# Mutating a nanobody against RaiA, one design at a time

The target was the ribosome-associated translation inhibitor RaiA from Bacteroidota, possibly just one domain of it: MVIDFQSTNFKADRKLLDFISSKLAKLDHFHDRIVNATVYMKVDHVPDKNNKTLEIKINVADTQLFVTEHDRTFEAATDNALMALKNQLVKYKNRQVSS

The starting nanobody (VHH) was: DVQLVESGGGLVHPGGSLRLSCAASGRTSSVSFMGWFRQAPGKDREFVAAISLSIGNTYYADSVQGRFTISRDNDKNSVYLQMNSLKPEDTAVYYCAADRALATGGSGSGLAYWGRGTQVTVSS

The predicted pose of the binder on its target:
Amino acid sequence: MVIDFQSTNFKADRKLLDFISSKLAKLDHFHDRIVNATVYMKVDHVPDKNNKTLEIKINVADTQLFVTEHDRTFEAATDNALMALKNQLVKYKNRQVSS
Amino acid sequence: DVQLVESGGGLVHPGGSLRLSCAASGRTSSVSFMGWFRQAPGKDREFVAAISLSIGNTYYADSVQGRFTISRDNDKNSVYLQMNSLKPEDTAVYYCAADRALATGGSGSGLAYWGRGTQVTVSS
Repeated sequence: MVIDFQSTNFKADRKLLDFISSKLAKLDHFHDRIVNATVYMKVDHVPDKNNKTLEIKINVADTQLFVTEHDRTFEAATDNALMALKNQLVKYKNRQVSS
Repeated sequence: DVQLVESGGGLVHPGGSLRLSCAASGRTSSVSFMGWFRQAPGKDREFVAAISLSIGNTYYADSVQGRFTISRDNDKNSVYLQMNSLKPEDTAVYYCAADRALATGGSGSGLAYWGRGTQVTVSS
């Protein structure tokens, strides 16, 4: 899976990018038609510590899946996003005619 | 607990333009995406466009890329679909939809919130 990282208002360090990459790699076990992913990361400059926004776009054949999570850390947002993406992949697979 | 209300539909000649609006009310913090699906008579409902409410990224079906623009109102819980260069095949009921996650390759069934739809008719 090819992963493109984009960040706004901060620089993501290598440990964070590696964490997200390893988590997304596990998603391939659930769907073998994932082409690529784009990870958008934003930090809101507000007093609320729950100020990290993560959006993941996944291209699957001719379909795109999107999820946005908001949390205190990008790591927590990543874990929540993967749960939501797995649920969407299951819904997408179940809507396809298969044998 | 989120209500979506569409407006702006109507009758227009081929090549014309319309601007659809979708106003969200209620617990709007529970949704991350708002978008549009459409259903033509005798066809399955299909994805048209979506916008991320947090990041602002926009997503379009291939059939409308370059002709339709989705945007949002920063001061209101509203999204807009500017439809230019309209064709007879764009004739459909347009539904506003919202959820935490969205997929473009289906009818959107299973999305949490839907509007009642607004008719768009493109006819000479």

The site covered target strand residues from Tyr40 to Lys42, Thr53 to Lys57 and Thr63 to His70, plus loop residue Asp62 and a helical face from Ala84 to Arg95. Numbering runs sequentially along each chain, with no antibody scheme. All structures, and all verdicts on whether binding rose, fell or held, were computed rather than measured. "The parent" means the best design at that point.

## 1. T104K

Judged against the parent, T104K had a looser predicted hold on the target. Thr104 in CDR3 had paired backbones with the target's Gln64, hydrogen-bonded to that backbone through its hydroxyl, and rested against Gln64 and Phe66. Lysine lacks that short-reach hydroxyl, a plausible cost, though the variant could not be placed reliably.

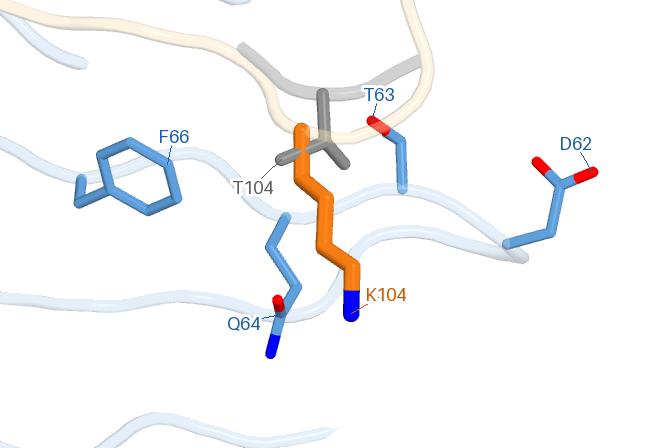
T104K near target Asp62, Thr63, Gln64 and Phe66, with the old side chain in gray, the new one in orange and target residues in blue. Dashes in these pictures mark polar contacts in a single prediction; some don't hold up in repeat predictions, and the text doesn't count them.

## 2. S52N and T104I

S52N with T104I was modeled next and appeared to impair binding. Ser52 in CDR2 had hydrogen-bonded to the target's Glu55, so both mutations removed a bonding hydroxyl. The complex came out too uncertain to read, and the pair alone could not assign blame.

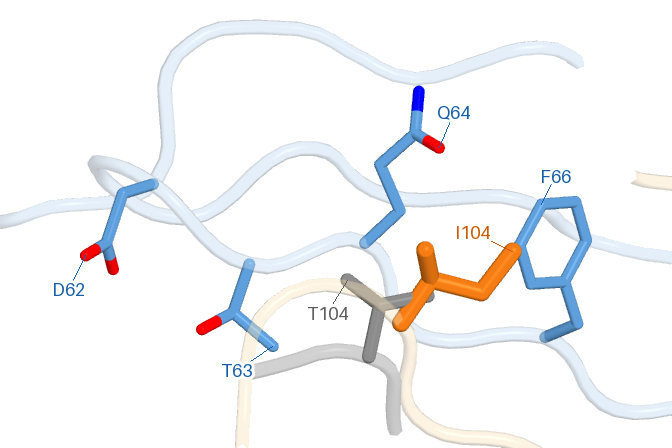
T104I beside target Thr63, Gln64 and Phe66.

## 3. T104Y and G105R

T104Y together with G105R badly hurt predicted binding. The binder's Gly105 had made a backbone hydrogen bond to target Thr63. Two large side chains may have crowded this stretch of CDR3 off the strand, but no dependable structure emerged to confirm it.

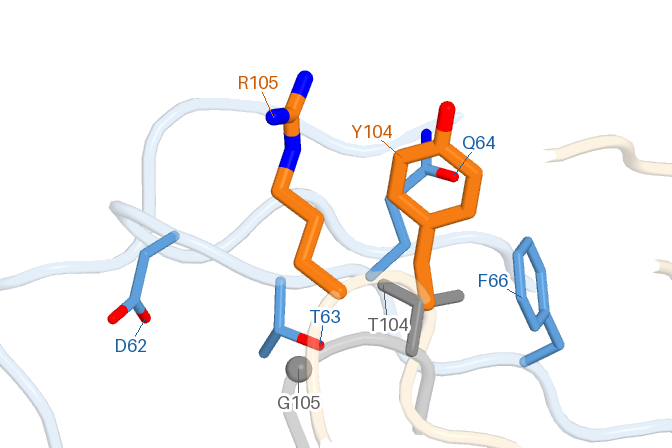
T104Y and G105R near target Asp62, Thr63, Gln64 and Phe66.

## 4. N57S

Compared with the parent, N57S was predicted to grip more weakly. Asn57 in CDR2 had lain against the target's Tyr40 and hydrogen-bonded to its Glu55. Serine is polar too but may be too short for both jobs; its placement was uncertain.

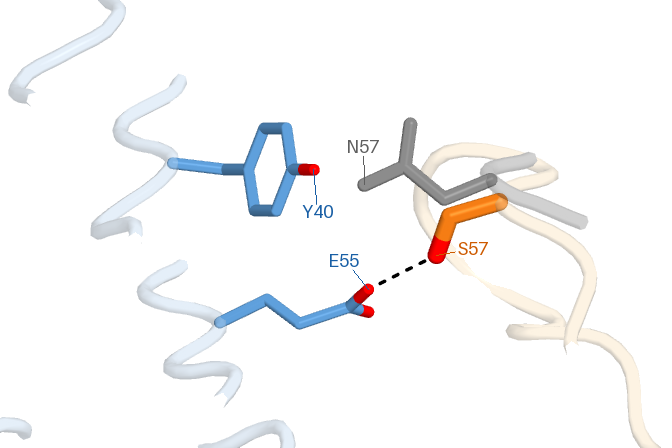
N57S with target Tyr40 and Glu55.

## 5. T104I

Modeled alone, T104I appeared to weaken binding, so design 2 had not needed S52N to fall behind. Again there was no trustworthy pose. Isoleucine keeps threonine's branching but is larger and has no hydroxyl. With the lysine result, that suggested a need for a small polar group beside the backbone of target Gln64.

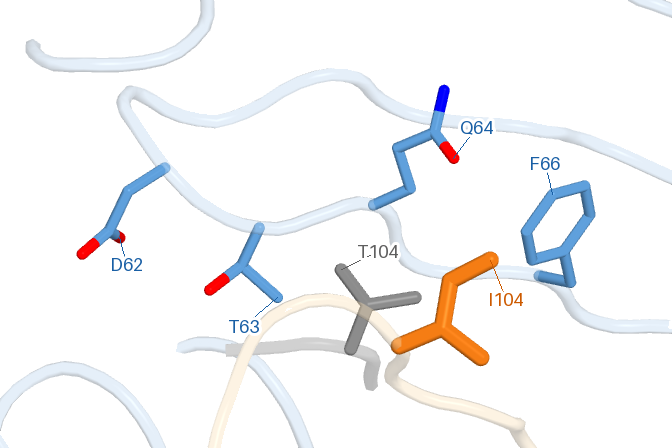
T104I near target Asp62, Gln64 and Phe66.

## 6. I55M

I55M neither helped nor hurt predicted binding. Ile55 in CDR2 had touched the target's Thr53 and Glu55, and methionine also reached Tyr40, Met41 and Lys42. Meanwhile, the binder's Ser32 lost its hydrogen bond to the backbone of target Thr68. Wider contact did not by itself earn a gain, and the parent stayed.

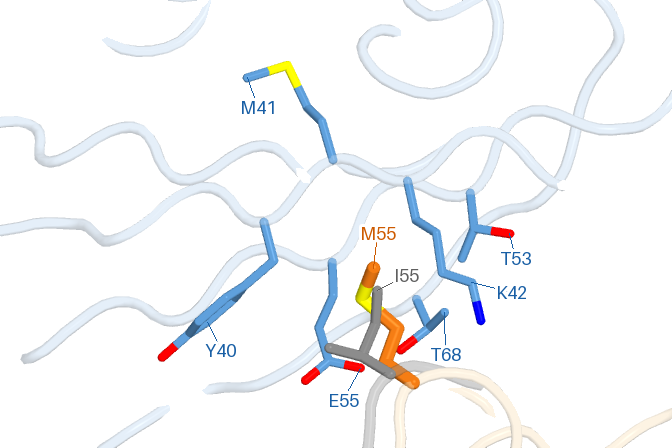
I55M among target Tyr40, Met41, Lys42, Thr53 and Glu55.

## 7. I55F

With I55F, the predicted hold was firmer than the parent's. Phenylalanine covered the same target residues as methionine had, from Tyr40 to Lys42 plus Thr53 and Glu55. The binder's framework Phe47 and CDR2 Ala50 also came against target Phe66. A rigid, flat ring probably suited this strand surface better than a flexible chain. I55F was carried forward.

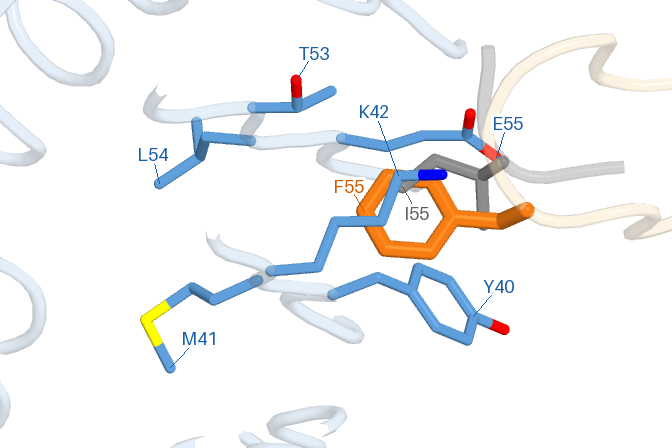
I55F among target Tyr40, Met41, Lys42, Thr53, Leu54 and Glu55.

## 8. A103Q

In the model, A103Q appeared to leave binding unaffected. Ala103 in CDR3 had only grazed the target's Gln64, Leu65, Phe66 and Gln88. Glutamine settled against Leu65, but its amide found no partner. The binder's Phe33 lost contact with target Thr68, and its Phe47 and Ala50 with target Phe66. The parent was unchanged.

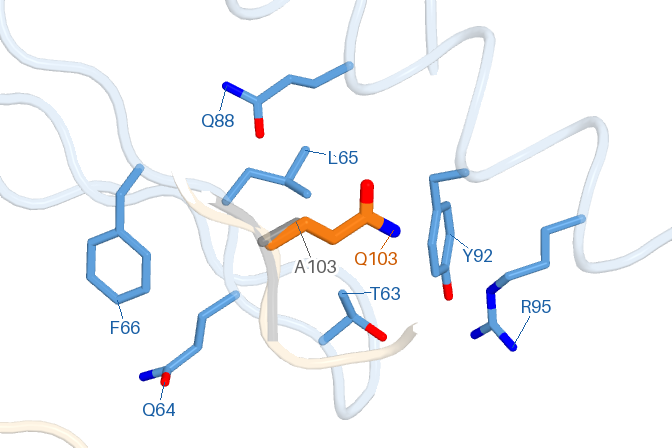
A103Q near target Leu65, Phe66, Gln88 and Arg95.

## 9. F33L and A103Q

Combining F33L with A103Q greatly helped predicted binding. Phe33 in CDR1 had spanned the target's Glu55, Phe66, Val67 and Thr68, whereas leucine touched just Phe66 and Thr68. This time the binder's Gln103, still against target Leu65, hydrogen-bonded to the helix at Gln88 (backbone and side chain) and Arg95. The backbone of binder Ser109 also bonded to target Lys91, while binder Thr104 left target Phe66.

Since A103Q alone had been neutral, F33L mattered, either by itself or in partnership. Perhaps the smaller residue let CDR3 settle within reach of the helix. Both mutations joined the parent.

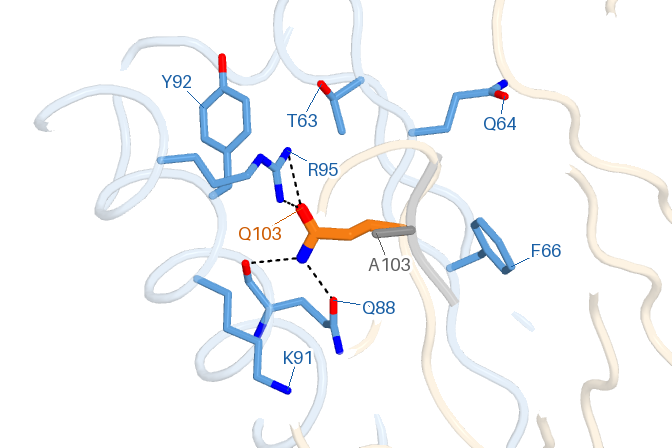
A103Q with target Phe66, Gln88, Lys91, Tyr92 and Arg95.

## 10. G105H

Against the new parent, G105H had a far looser predicted hold. The binder's Gly105 had only brushed target Thr63 and Arg95. Histidine pressed against both and hydrogen-bonded to Arg95, but binder Gln103 lost its own bond to that arginine, and binder Phe47 left target Phe66. The ring may have disrupted a better arrangement than it created.

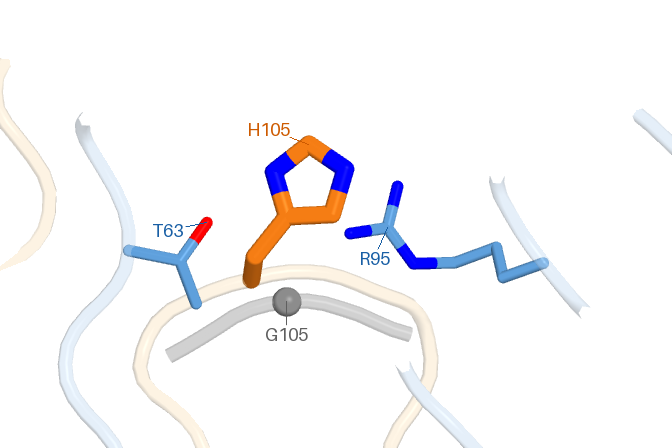
G105H with target Thr63 and Arg95.

## 11. F55T and N57I

F55T with N57I appeared to impair binding severely when modeled. The pair removed the binder's ring from the target patch around Tyr40 and Thr53, along with the amide that bonded to target Glu55. Either loss could have mattered, and the binding geometry was left unresolved.

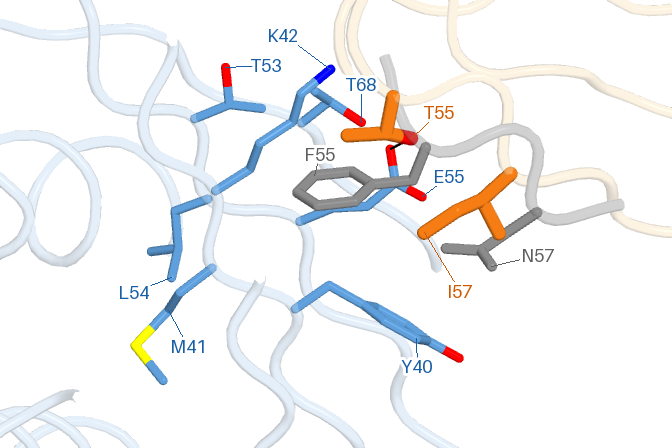
F55T and N57I near target Tyr40, Lys42, Thr53 and Glu55.

## 12. Y59N and Q103T

Y59N plus Q103T did great harm to predicted binding. Tyr59 in CDR2 had bonded to the target's Glu55 and leaned on its Lys57 and Phe66; asparagine kept Phe66 but bonded to Gln64 instead. Binder Thr103 kept target Leu65 without the helix hydrogen bonds. The binder's Phe47, Ala50 and Leu102 all lost target Phe66. Both replacements probably lacked reach, though their effects were not separated.

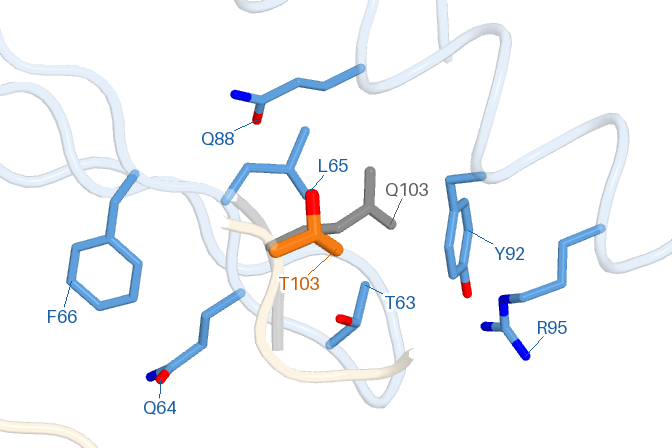
Q103T near target Leu65, Gln88 and Arg95.

## 13. G106F

Relative to the parent, G106F was predicted to hold less tightly. Gly106 in CDR3 had scarcely met target Arg95, and phenylalanine found target Tyr92. However, binder Ala101 lost contact with target Gln88, and binder Gln103 and Ser32 lost their bonds to the backbones of target Gln88 and Thr68, respectively. Fitting the ring may have shifted the loop.

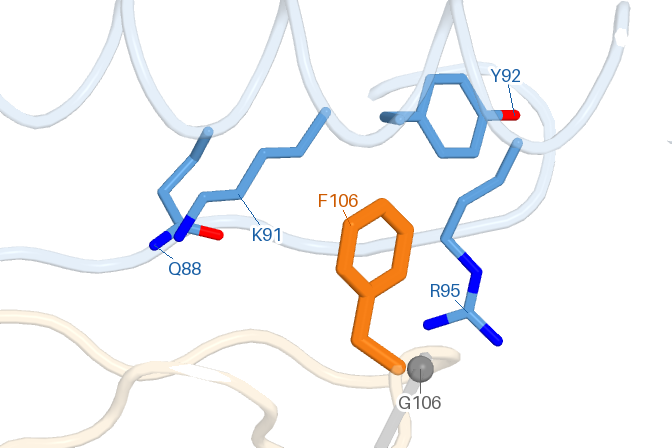
G106F near target Gln88, Lys91, Tyr92 and Arg95.

## 14. F55Y and L102W

Modeled together, F55Y and L102W appeared to weaken binding sharply. Binder Tyr55 hydrogen-bonded to target Thr8 and kept Tyr40 through Lys42, but left Thr53, Leu54 and Glu55. Trp102 in CDR3 retained leucine's backbone pairing and side-chain contact with target Phe66. Binder Phe47 lost that phenylalanine, and binder Ser109 its bond to target Lys91. A displaced ring at 55 or excess bulk at 102 could have been responsible.

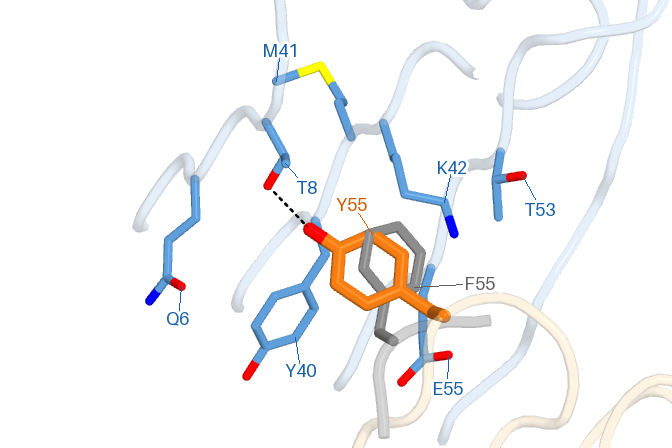
F55Y with target Thr8, Tyr40, Lys42, Thr53 and Glu55.

## 15. A101E

A101E hurt predicted binding. Like Ala101 in CDR3, glutamate sat against the target's Val67 and Gln88, and it added a hydrogen bond to Gln88. Binder Gln103 and Thr104 gained contact with target Gln88 and Phe66, respectively, but binder Phe47 and Ala50 lost Phe66, and binder Ser32 its bond to target Thr68. Putting a larger, charged group between strand and helix probably cost more than it returned.

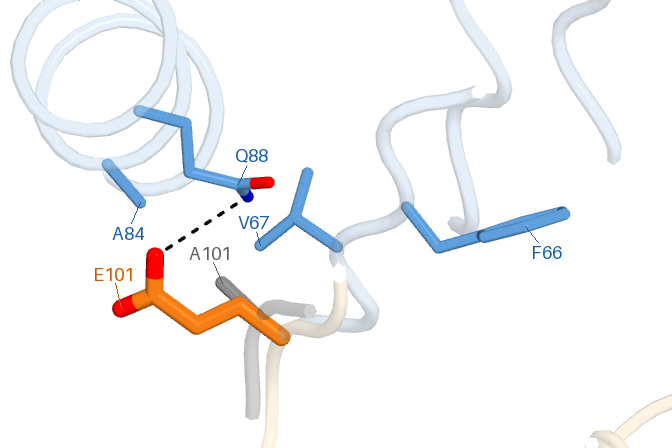
A101E among target Phe66, Val67, Ala84 and Gln88.

## 16. L102M

Set beside the parent, L102M had a far firmer predicted hold. Methionine kept leucine's backbone hydrogen bond and side-chain contact with target Phe66, and the only addition was binder Phe55 touching target Thr68. The contacts did not explain so large a gain, though an unbranched chain may fit the ring more comfortably. L102M was carried forward.

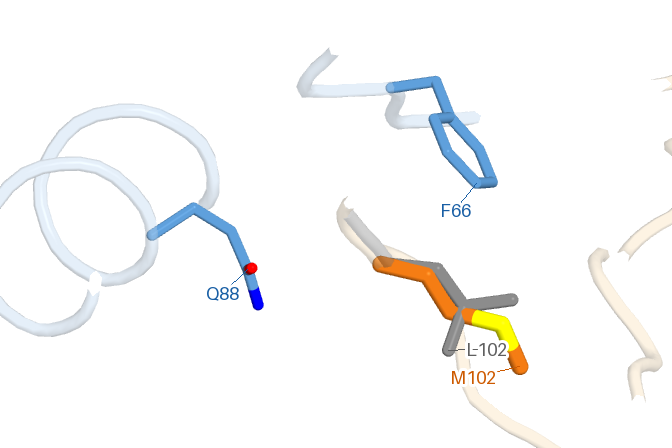
L102M with target Phe66 and Gln88.

## 17. R100Y

R100Y appeared to leave modeled binding about the same. Arg100 in CDR3 had paired backbones with the target's Thr68 and formed a salt bridge with its Glu69. Tyrosine kept the pairing, lay against Glu69 and reached Ala84. The salt bridge seemed replaceable, perhaps offset by the added contact, and the parent kept arginine.

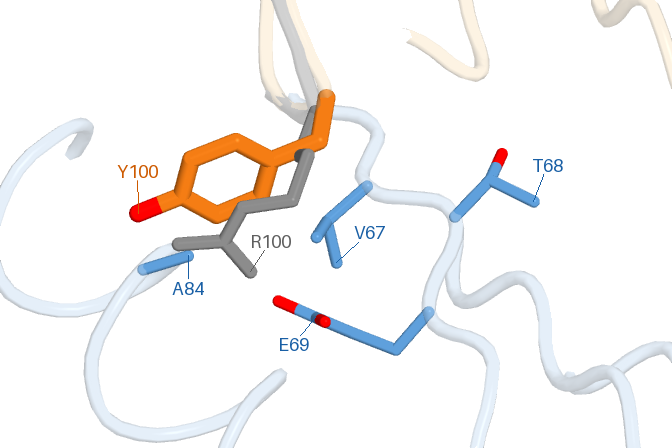
R100Y near target Val67, Thr68, Glu69 and Ala84.

## 18. L33D and N57H

L33D with N57H hurt predicted binding heavily. Binder Asp33 kept leucine's contact with target Phe66 and bonded to Thr68, but brought a negative charge close to Glu55. Binder His57 preserved asparagine's interactions with target Tyr40 and Glu55. New hydrogen bonds to target Thr68 and Gln88 formed elsewhere, while binder Arg100 lost its backbone pairing with Thr68 and binder Phe47 left target Phe66. Charge repulsion was a plausible cause, but neither mutation was tested alone.

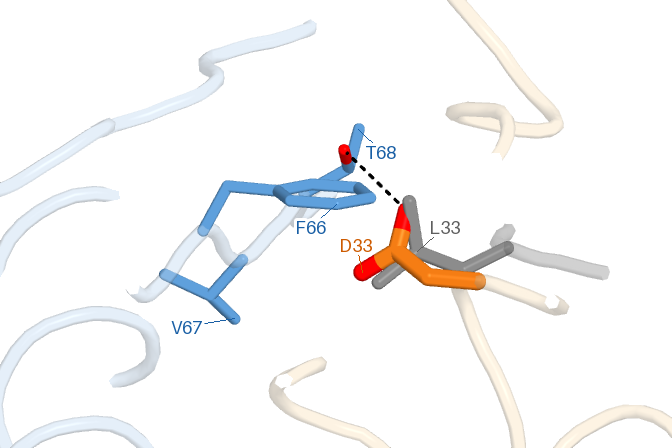
L33D beside target Phe66, Val67 and Thr68.

## The final design

The best was design 16, carrying F33L, I55F, L102M and A103Q: DVQLVESGGGLVHPGGSLRLSCAASGRTSSVSLMGWFRQAPGKDREFVAAISLSFGNTYYADSVQGRFTISRDNDKNSVYLQMNSLKPEDTAVYYCAADRAMQTGGSGSGLAYWGRGTQVTVSS

It was predicted to bind far better than the start, with a confidently modeled interface.

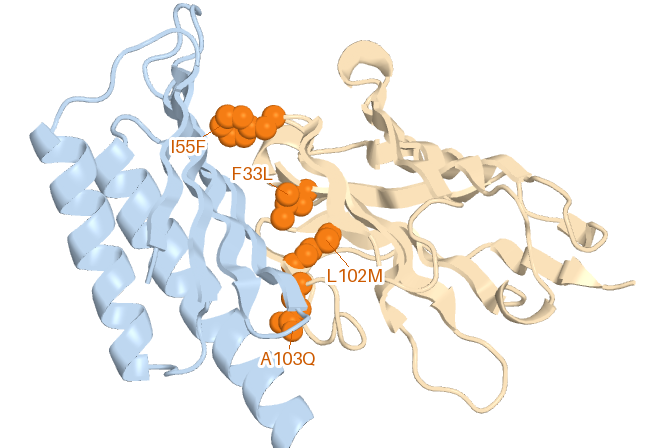
The whole final complex, with the target in pale blue, the binder in pale orange and side chains that differ from the start as orange spheres.

## What this target wants

The predictions favor a CDR3 that runs along the target strand, with binder positions 100, 102 and 104 pairing backbones with Thr68, Phe66 and Gln64. They prefer methionine at 102, threonine at 104 and a small alanine at 101, while 100 accepts arginine or tyrosine. Glutamine at 103 reaches the target's Gln88 and Arg95 when accompanied by leucine at 33.

Target Phe66 is the hydrophobic center, surrounded by the binder's Leu33, Phe47, Ala50, Tyr59 and Met102. In CDR2, the models favor phenylalanine at 55 over the target's Tyr40 and Thr53 patch, with hydrogen-bond donors at 52, 57 and 59 facing target Glu55.

They argue against bulk at binder positions 104 to 106, glutamate at 101, shortening Asn57 and, more tentatively, an acid near target Glu55. Several designs gained a hydrogen bond and still fell behind, so a new contact is best weighed against what it displaces.